Engineer: The target is a GreA/GreB family elongation factor from Ramlibacter monticola, possibly just one domain of it. Its sequence is: MRAPHSGERKLTELDSVRLRKLTAAGAFPQLADILDDAQLLPSHAIPPDVVTMYARFVIRDLKLQRRQILVVCYPADADPSTGSISVLSPAGMGLIGRTVGALAQWTGPGGEETVAQIEGILFQPEATGDYVT

The starting binder is a nanobody, numbered sequentially along its chain: QVQLQESGGGLVQAGGSLRLSCAASGSLRSFWRVGWYRQAPGKLRELVAAIQERGTKTYADSVKGRFTISRDNAKNTVYLQMNSLKAEDTAVYYCNAESYRGNTITSYWGQGTQVTVSS

This is the structural model for those sequences.
Amino acid sequence: MRAPHSGERKLTELDSVRLRKLTAAGAFPQLADILDDAQLLPSHAIPPDVVTMYARFVIRDLKLQRRQILVVCYPADADPSTGSISVLSPAGMGLIGRTVGALAQWTGPGGEETVAQIEGILFQPEATGDYVT
Amino acid sequence: QVQLQESGGGLVQAGGSLRLSCAASGSLRSFWRVGWYRQAPGKLRELVAAIQERGTKTYADSVKGRFTISRDNAKNTVYLQMNSLKAEDTAVYYCNAESYRGNTITSYWGQGTQVTVSS
């Protein structure tokens, strides 16, 4: 059971197509549900306050009040030492498509629950005209 | 070292308005986010409003529709217009500015300005 309502997700059409490939043959049904429920927008129309793929953004863990800079990426690019987390991880699925101010929640691999607020976007590819990343 | 100077606090009756100002010693463009926090006695410090370099604004639910954040980059000043004030808004208001380098976030804080809303 998840904590309070997290709101509707927004994804670019490009990201949606690419992410759907990861759900092939029934893999990652949680991601498939996210894609089915998201509002899809062209890359040029995505609001600049959305966590898109490869956006660099700040979260605050509400229990610990600890802040960190993250990027949600494809699995091959994941590198925890740089804050690059796979979209297939619990955190990546919890964060992708959320807007600044929204809450995200996930359960970590040790069973630890995280509730985080998205505090802002440092870099979004779409806001700089990068529609192909 | 960044310095932040708040002004505009004071005593106001419920339903009234105040405008807080925060002057920064350096360029506001060097911060990814600037804003206002508040802390009432016995409570945790909470975000009231923030504005990002690119203009995205965030408000606490309790102030949405009543408070407006804005910035004047030429004057290196951030403003908080507070309308329809309630007793619950009584707190010390702190200006906050943030920068980052790599994965490290650095926060700068002002000394705070008292806002007191009387019935």

Where does it sit?

Analyst: Mainly against target strands bearing hydrophobic Val58, Ile69 and Leu122, with Arg56 and Arg67 nearby. Every structure and outcome here comes from prediction, not from laboratory measurement. Each round is compared with the template, the best design so far.

Engineer: We begin with N103L in CDR3. Asn103 hydrogen-bonds to the target's Arg56 and the backbone of Thr82. What happens?

Analyst: The mutation is predicted to be beneficial and enters the template. Leu103 gives up both hydrogen bonds and packs against the target's Ile69 and Thr82. Burying nonpolar surface probably outweighs polar bonds that water can also supply.

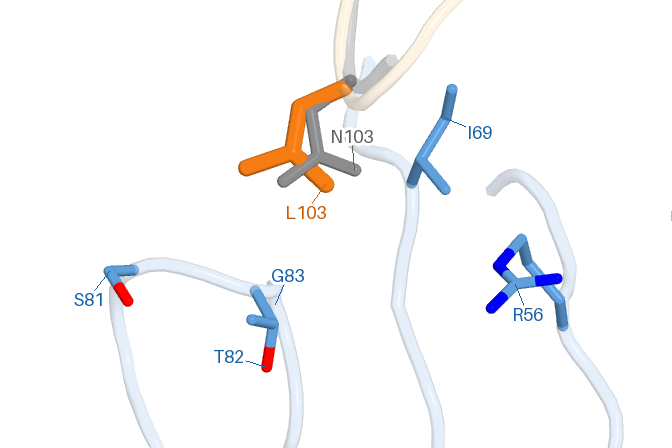
N103L is shown with the old side chain in gray, the new one in orange, and target residues including Arg56, Ile69 and Thr82 in blue. Only one of the repeated predictions is pictured each time, with dashes for its possible hydrogen bonds; the text follows the consensus of the predictions, so the two can differ.

Engineer: What about R33S in CDR1? Arg33 lies close to the target's Arg67, a like charge.

Analyst: It is predicted to diminish binding. Ser33 has no stable target contact, although the binder's Gln52 gains a hydrogen bond to the target's Glu119 backbone and its Arg54 packs against Ala127. Removing a repulsion ought to help, so the contacts don't explain this.

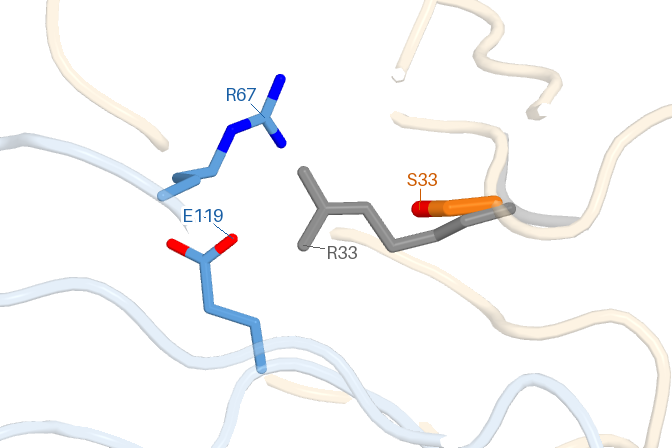
R33S is shown with the target's Arg67 and Glu119.

Engineer: And E53N, where CDR2's Glu53 makes no lasting contact with the target?

Analyst: That is predicted to be neutral. Asn53 makes none either, so the charge here seems to matter little.

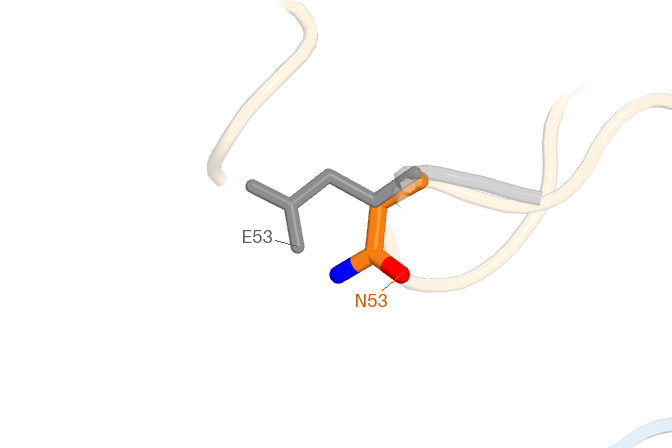
E53N is shown, with no target residue near enough to draw.

Engineer: Its neighbor Gln52 rests on the target's Gly120 and hydrogen-bonds to the Ile121 backbone. How does Q52Y fare?

Analyst: This variant is expected to be a much weaker binder. Tyr52 still touches Gly120, but bonds to the target's Glu119 backbone instead. The bulky ring probably fits poorly against a strand where glutamine's slender amide can reach Ile121.

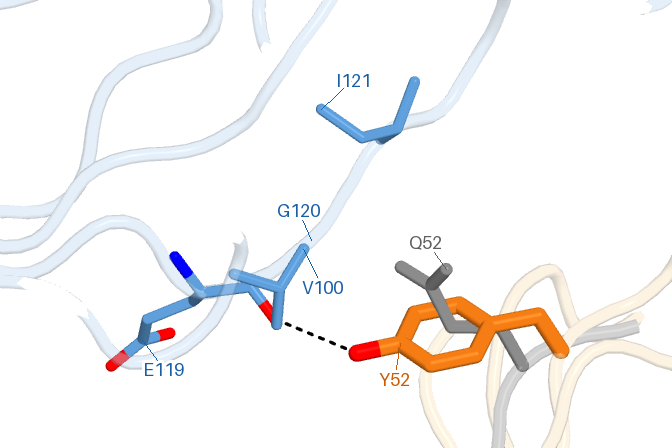
Q52Y is shown with the target's Glu119, Gly120 and Ile121.

Engineer: In CDR3, Tyr100 packs against the target's Ile69 and Leu122. What does Y100M do?

Analyst: It is predicted to be strongly deleterious. No reliable binding arrangement emerges, so there are no new contacts to describe. Methionine is hydrophobic too, which suggests that the ring's broad, rigid shape matters.

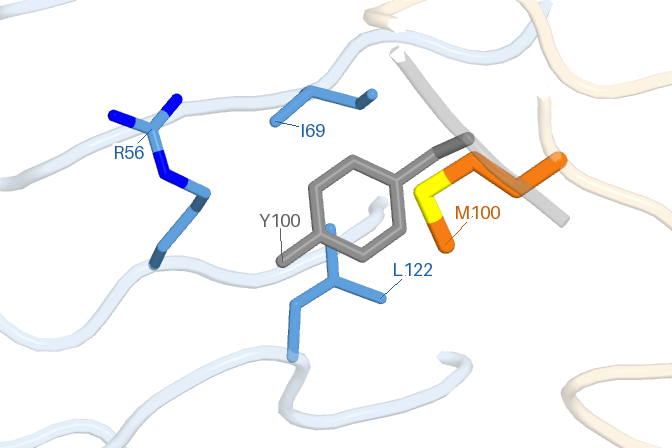
Y100M is shown with the target's Arg56, Ile69 and Leu122.

Engineer: Suppose Y100D puts an acid in place of that ring on Ile69 and Leu122.

Analyst: A weaker binder is expected. Asp100 forms a salt bridge with the target's Arg56 and still touches Leu122, but loses Ile69. The charge pair may repay only part of the lost packing.

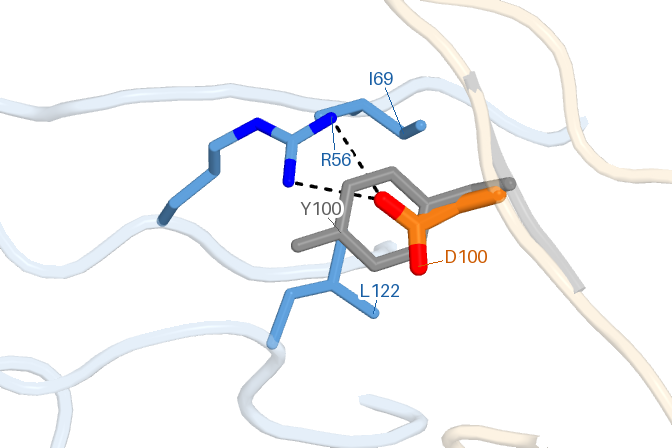
Y100D is shown with the target's Arg56, Ile69 and Leu122.

Engineer: Ile105, also in CDR3, sits against the target's Val58, Arg67 and Ile69. How about I105M?

Analyst: The change is predicted to be deleterious. Met105 touches the same residues, so the contacts alone give no reason. An unbranched, flexible chain may fit less snugly and cost more to hold still.

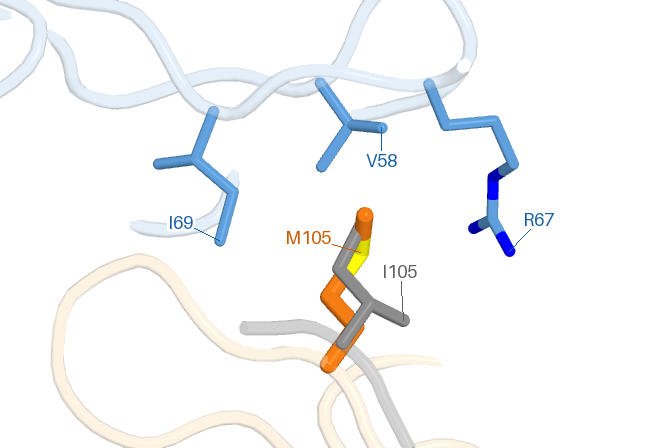
I105M is shown with the target's Val58, Arg67 and Ile69.

Engineer: The binder's Thr56, in CDR2, only grazes the target's Pro48 and Asp49. What comes of T56I?

Analyst: It is predicted to boost binding, and the template now carries N103L/T56I. Ile56 packs against the target's Pro48, Asp49, Val100 and Ile121, while the binder's Arg54 gains packing on Pro48 and Ala127. Isoleucine keeps threonine's branching but swaps the hydroxyl for an ethyl group, which likely fills this mostly nonpolar patch better.

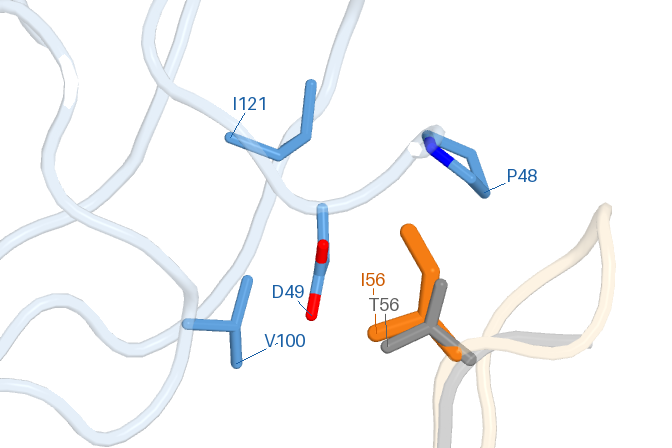
T56I is shown with the target's Pro48, Asp49, Val100 and Ile121.

Engineer: Back at the binder's Tyr100, which covers the target's Ile69 and Leu122, what about Y100R?

Analyst: Binding is predicted to diminish sharply, and the complex can't be modelled with confidence. Losing the ring is the likely cause, perhaps compounded by a positive charge near the target's Arg56.

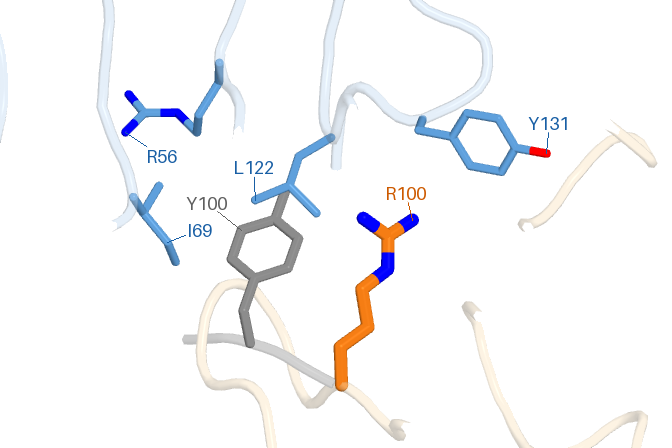
Y100R is shown with the target's Arg56, Ile69, Leu122 and Tyr131.

Engineer: Does T106S change anything? Thr106 in CDR3 has no consistent partner on the target.

Analyst: It is predicted to be neutral. Ser106 has no partner either, so the missing methyl group probably plays no part in the interface.

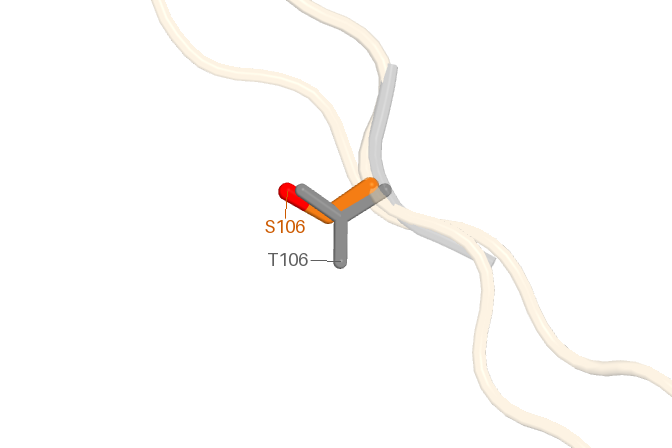
T106S is shown, with no target residue in drawing range.

Engineer: And Y100K, replacing the tyrosine on the target's Ile69 and Leu122 with lysine?

Analyst: A far weaker binder is expected, again without a dependable pose. Like methionine and arginine, lysine presumably can't reproduce the ring's flat packing surface. Aspartate's smaller loss may reflect its pairing with the target's Arg56, which these side chains can't offer.

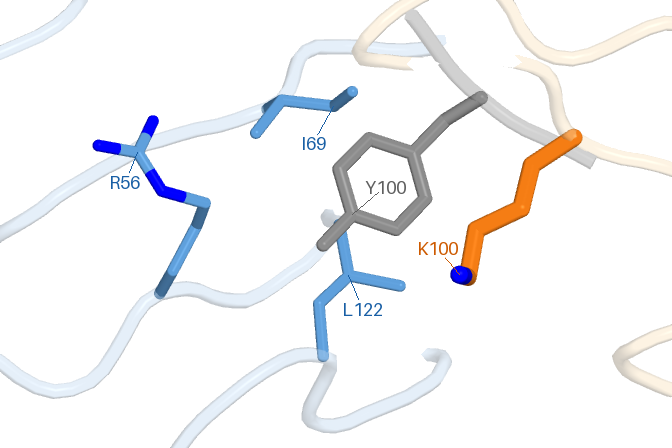
Y100K is shown with the target's Arg56, Ile69 and Leu122.

Engineer: The template's Leu103 now touches the target's Ile69, Thr82 and Gly83. What does L103F bring?

Analyst: That mutation is predicted to diminish binding. Phe103 keeps those contacts and adds the target's Arg56, but the binder's Ile105 loses its packing on Arg67. The larger ring may nudge CDR3 out of place, so reaching more residues need not mean a better fit.

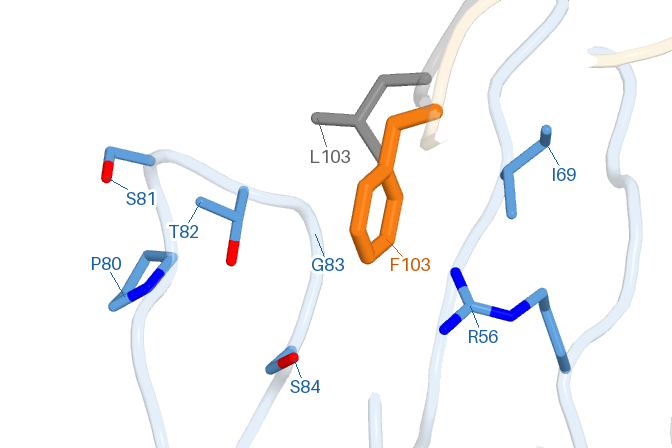
L103F is shown with target residues including Arg56, Ile69, Thr82 and Gly83.

Engineer: What of L28I in CDR1, where Leu28 has no regular contact with the target?

Analyst: The variant is expected to bind about as well as the template. Ile28 doesn't engage the target either, and the two isomers appear interchangeable here.

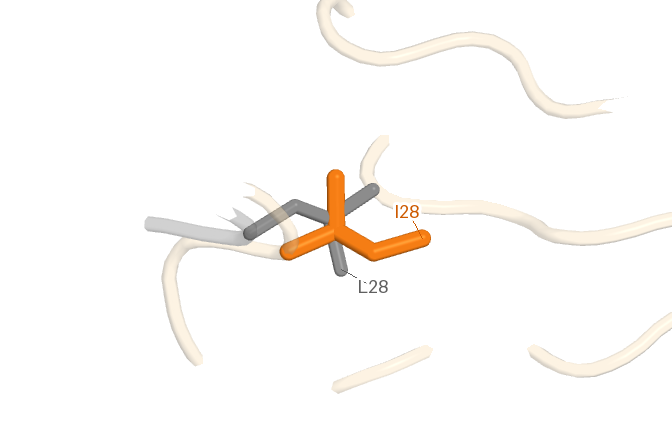
L28I is shown, with no target residue close enough to appear.

Engineer: How does I105L go, given Ile105's packing on the target's Val58, Arg67 and Ile69?

Analyst: The swap is predicted to be neutral, so the template keeps isoleucine. Leu105 retains the same partners. Since methionine fares worse, the spot seems to prefer a compact, branched side chain, with either branching pattern acceptable.

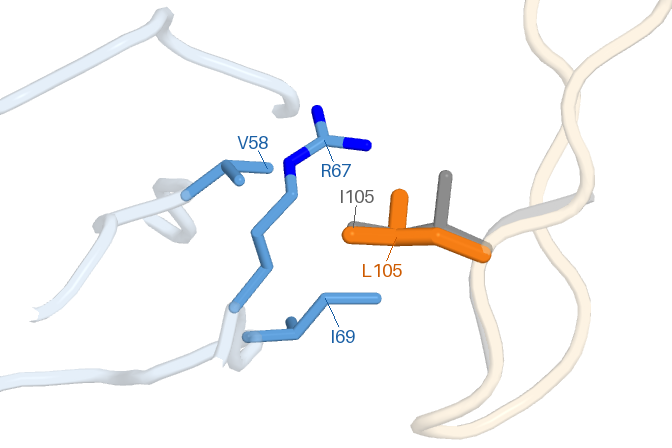
I105L is shown with the target's Val58, Arg67 and Ile69.

Engineer: Arg101 is in CDR3 but holds no stable contact with the target. What about R101S?

Analyst: Binding is predicted to stay much the same. Ser101 also stays unengaged, suggesting that this position contributes little despite lying beside the binder's Tyr100.

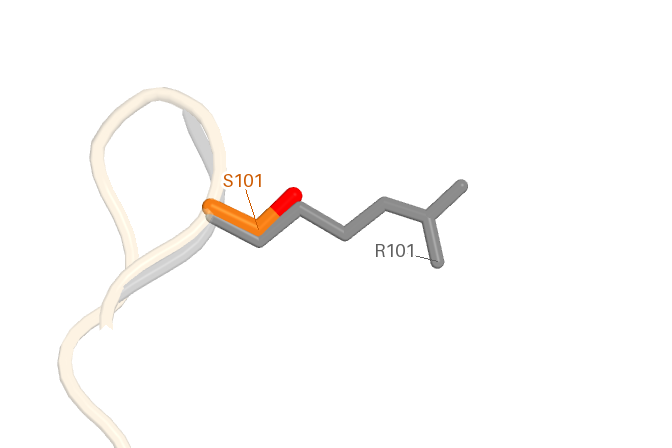
R101S is shown, with no target residue near enough to include.

Engineer: And I105A, shortening the side chain that rests on the target's Val58, Arg67 and Ile69?

Analyst: That is predicted to be severely deleterious, with no trustworthy placement of the binder. A lone methyl group probably leaves a gap where isoleucine and leucine supply enough bulk.

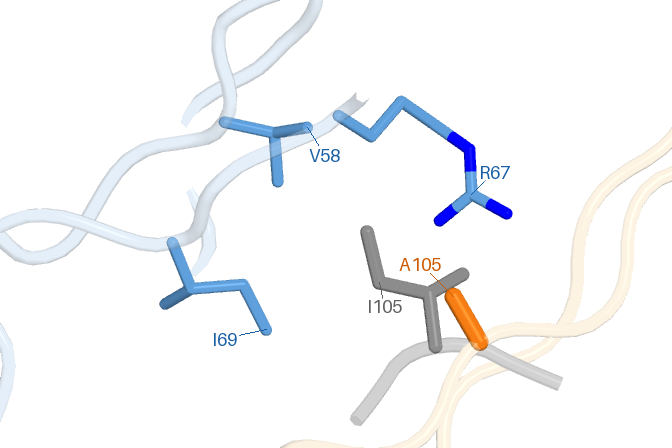
I105A is shown with the target's Val58, Arg67 and Ile69.

Engineer: Which design comes out best overall?

Analyst: The one carrying N103L/T56I. It has a confidently modelled interface and is expected to be a much stronger binder than the starting nanobody. Its sequence is: QVQLQESGGGLVQAGGSLRLSCAASGSLRSFWRVGWYRQAPGKLRELVAAIQERGIKTYADSVKGRFTISRDNAKNTVYLQMNSLKAEDTAVYYCNAESYRGLTITSYWGQGTQVTVSS

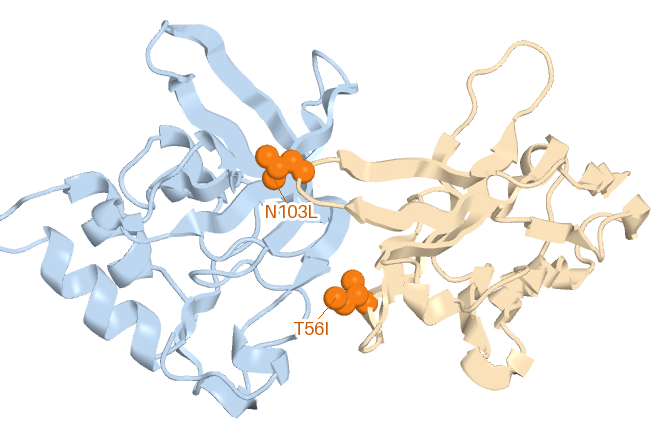
The whole final complex is shown with the target in pale blue, the binder in pale orange, and the side chains changed by N103L/T56I as orange spheres.

Engineer: So what does this target want from a binder?

Analyst: The predictions favor well-fitted hydrophobic packing. In CDR3, that means tyrosine at 100 over the target's Ile69 and Leu122, leucine at 103 against Ile69 and Thr82, and isoleucine or leucine at 105 on Val58, Arg67 and Ile69. In CDR2, they favor isoleucine at 56 for the patch around the target's Pro48 and Ile121, and glutamine at 52 for its bond to the Ile121 backbone.

The binder's Trp32 packs on the target's Val58, Gly120 and Leu122, and its Glu98 pairs with Arg67, though neither is varied here. Arg33 is favored over serine despite the nearby like charge, while binder positions 28, 53, 101 and 106 tolerate the substitutions tried.

The predictions argue against bulky rings at binder positions 52 and 103, flexible or charged replacements for Tyr100, and a tiny or unbranched side chain at 105.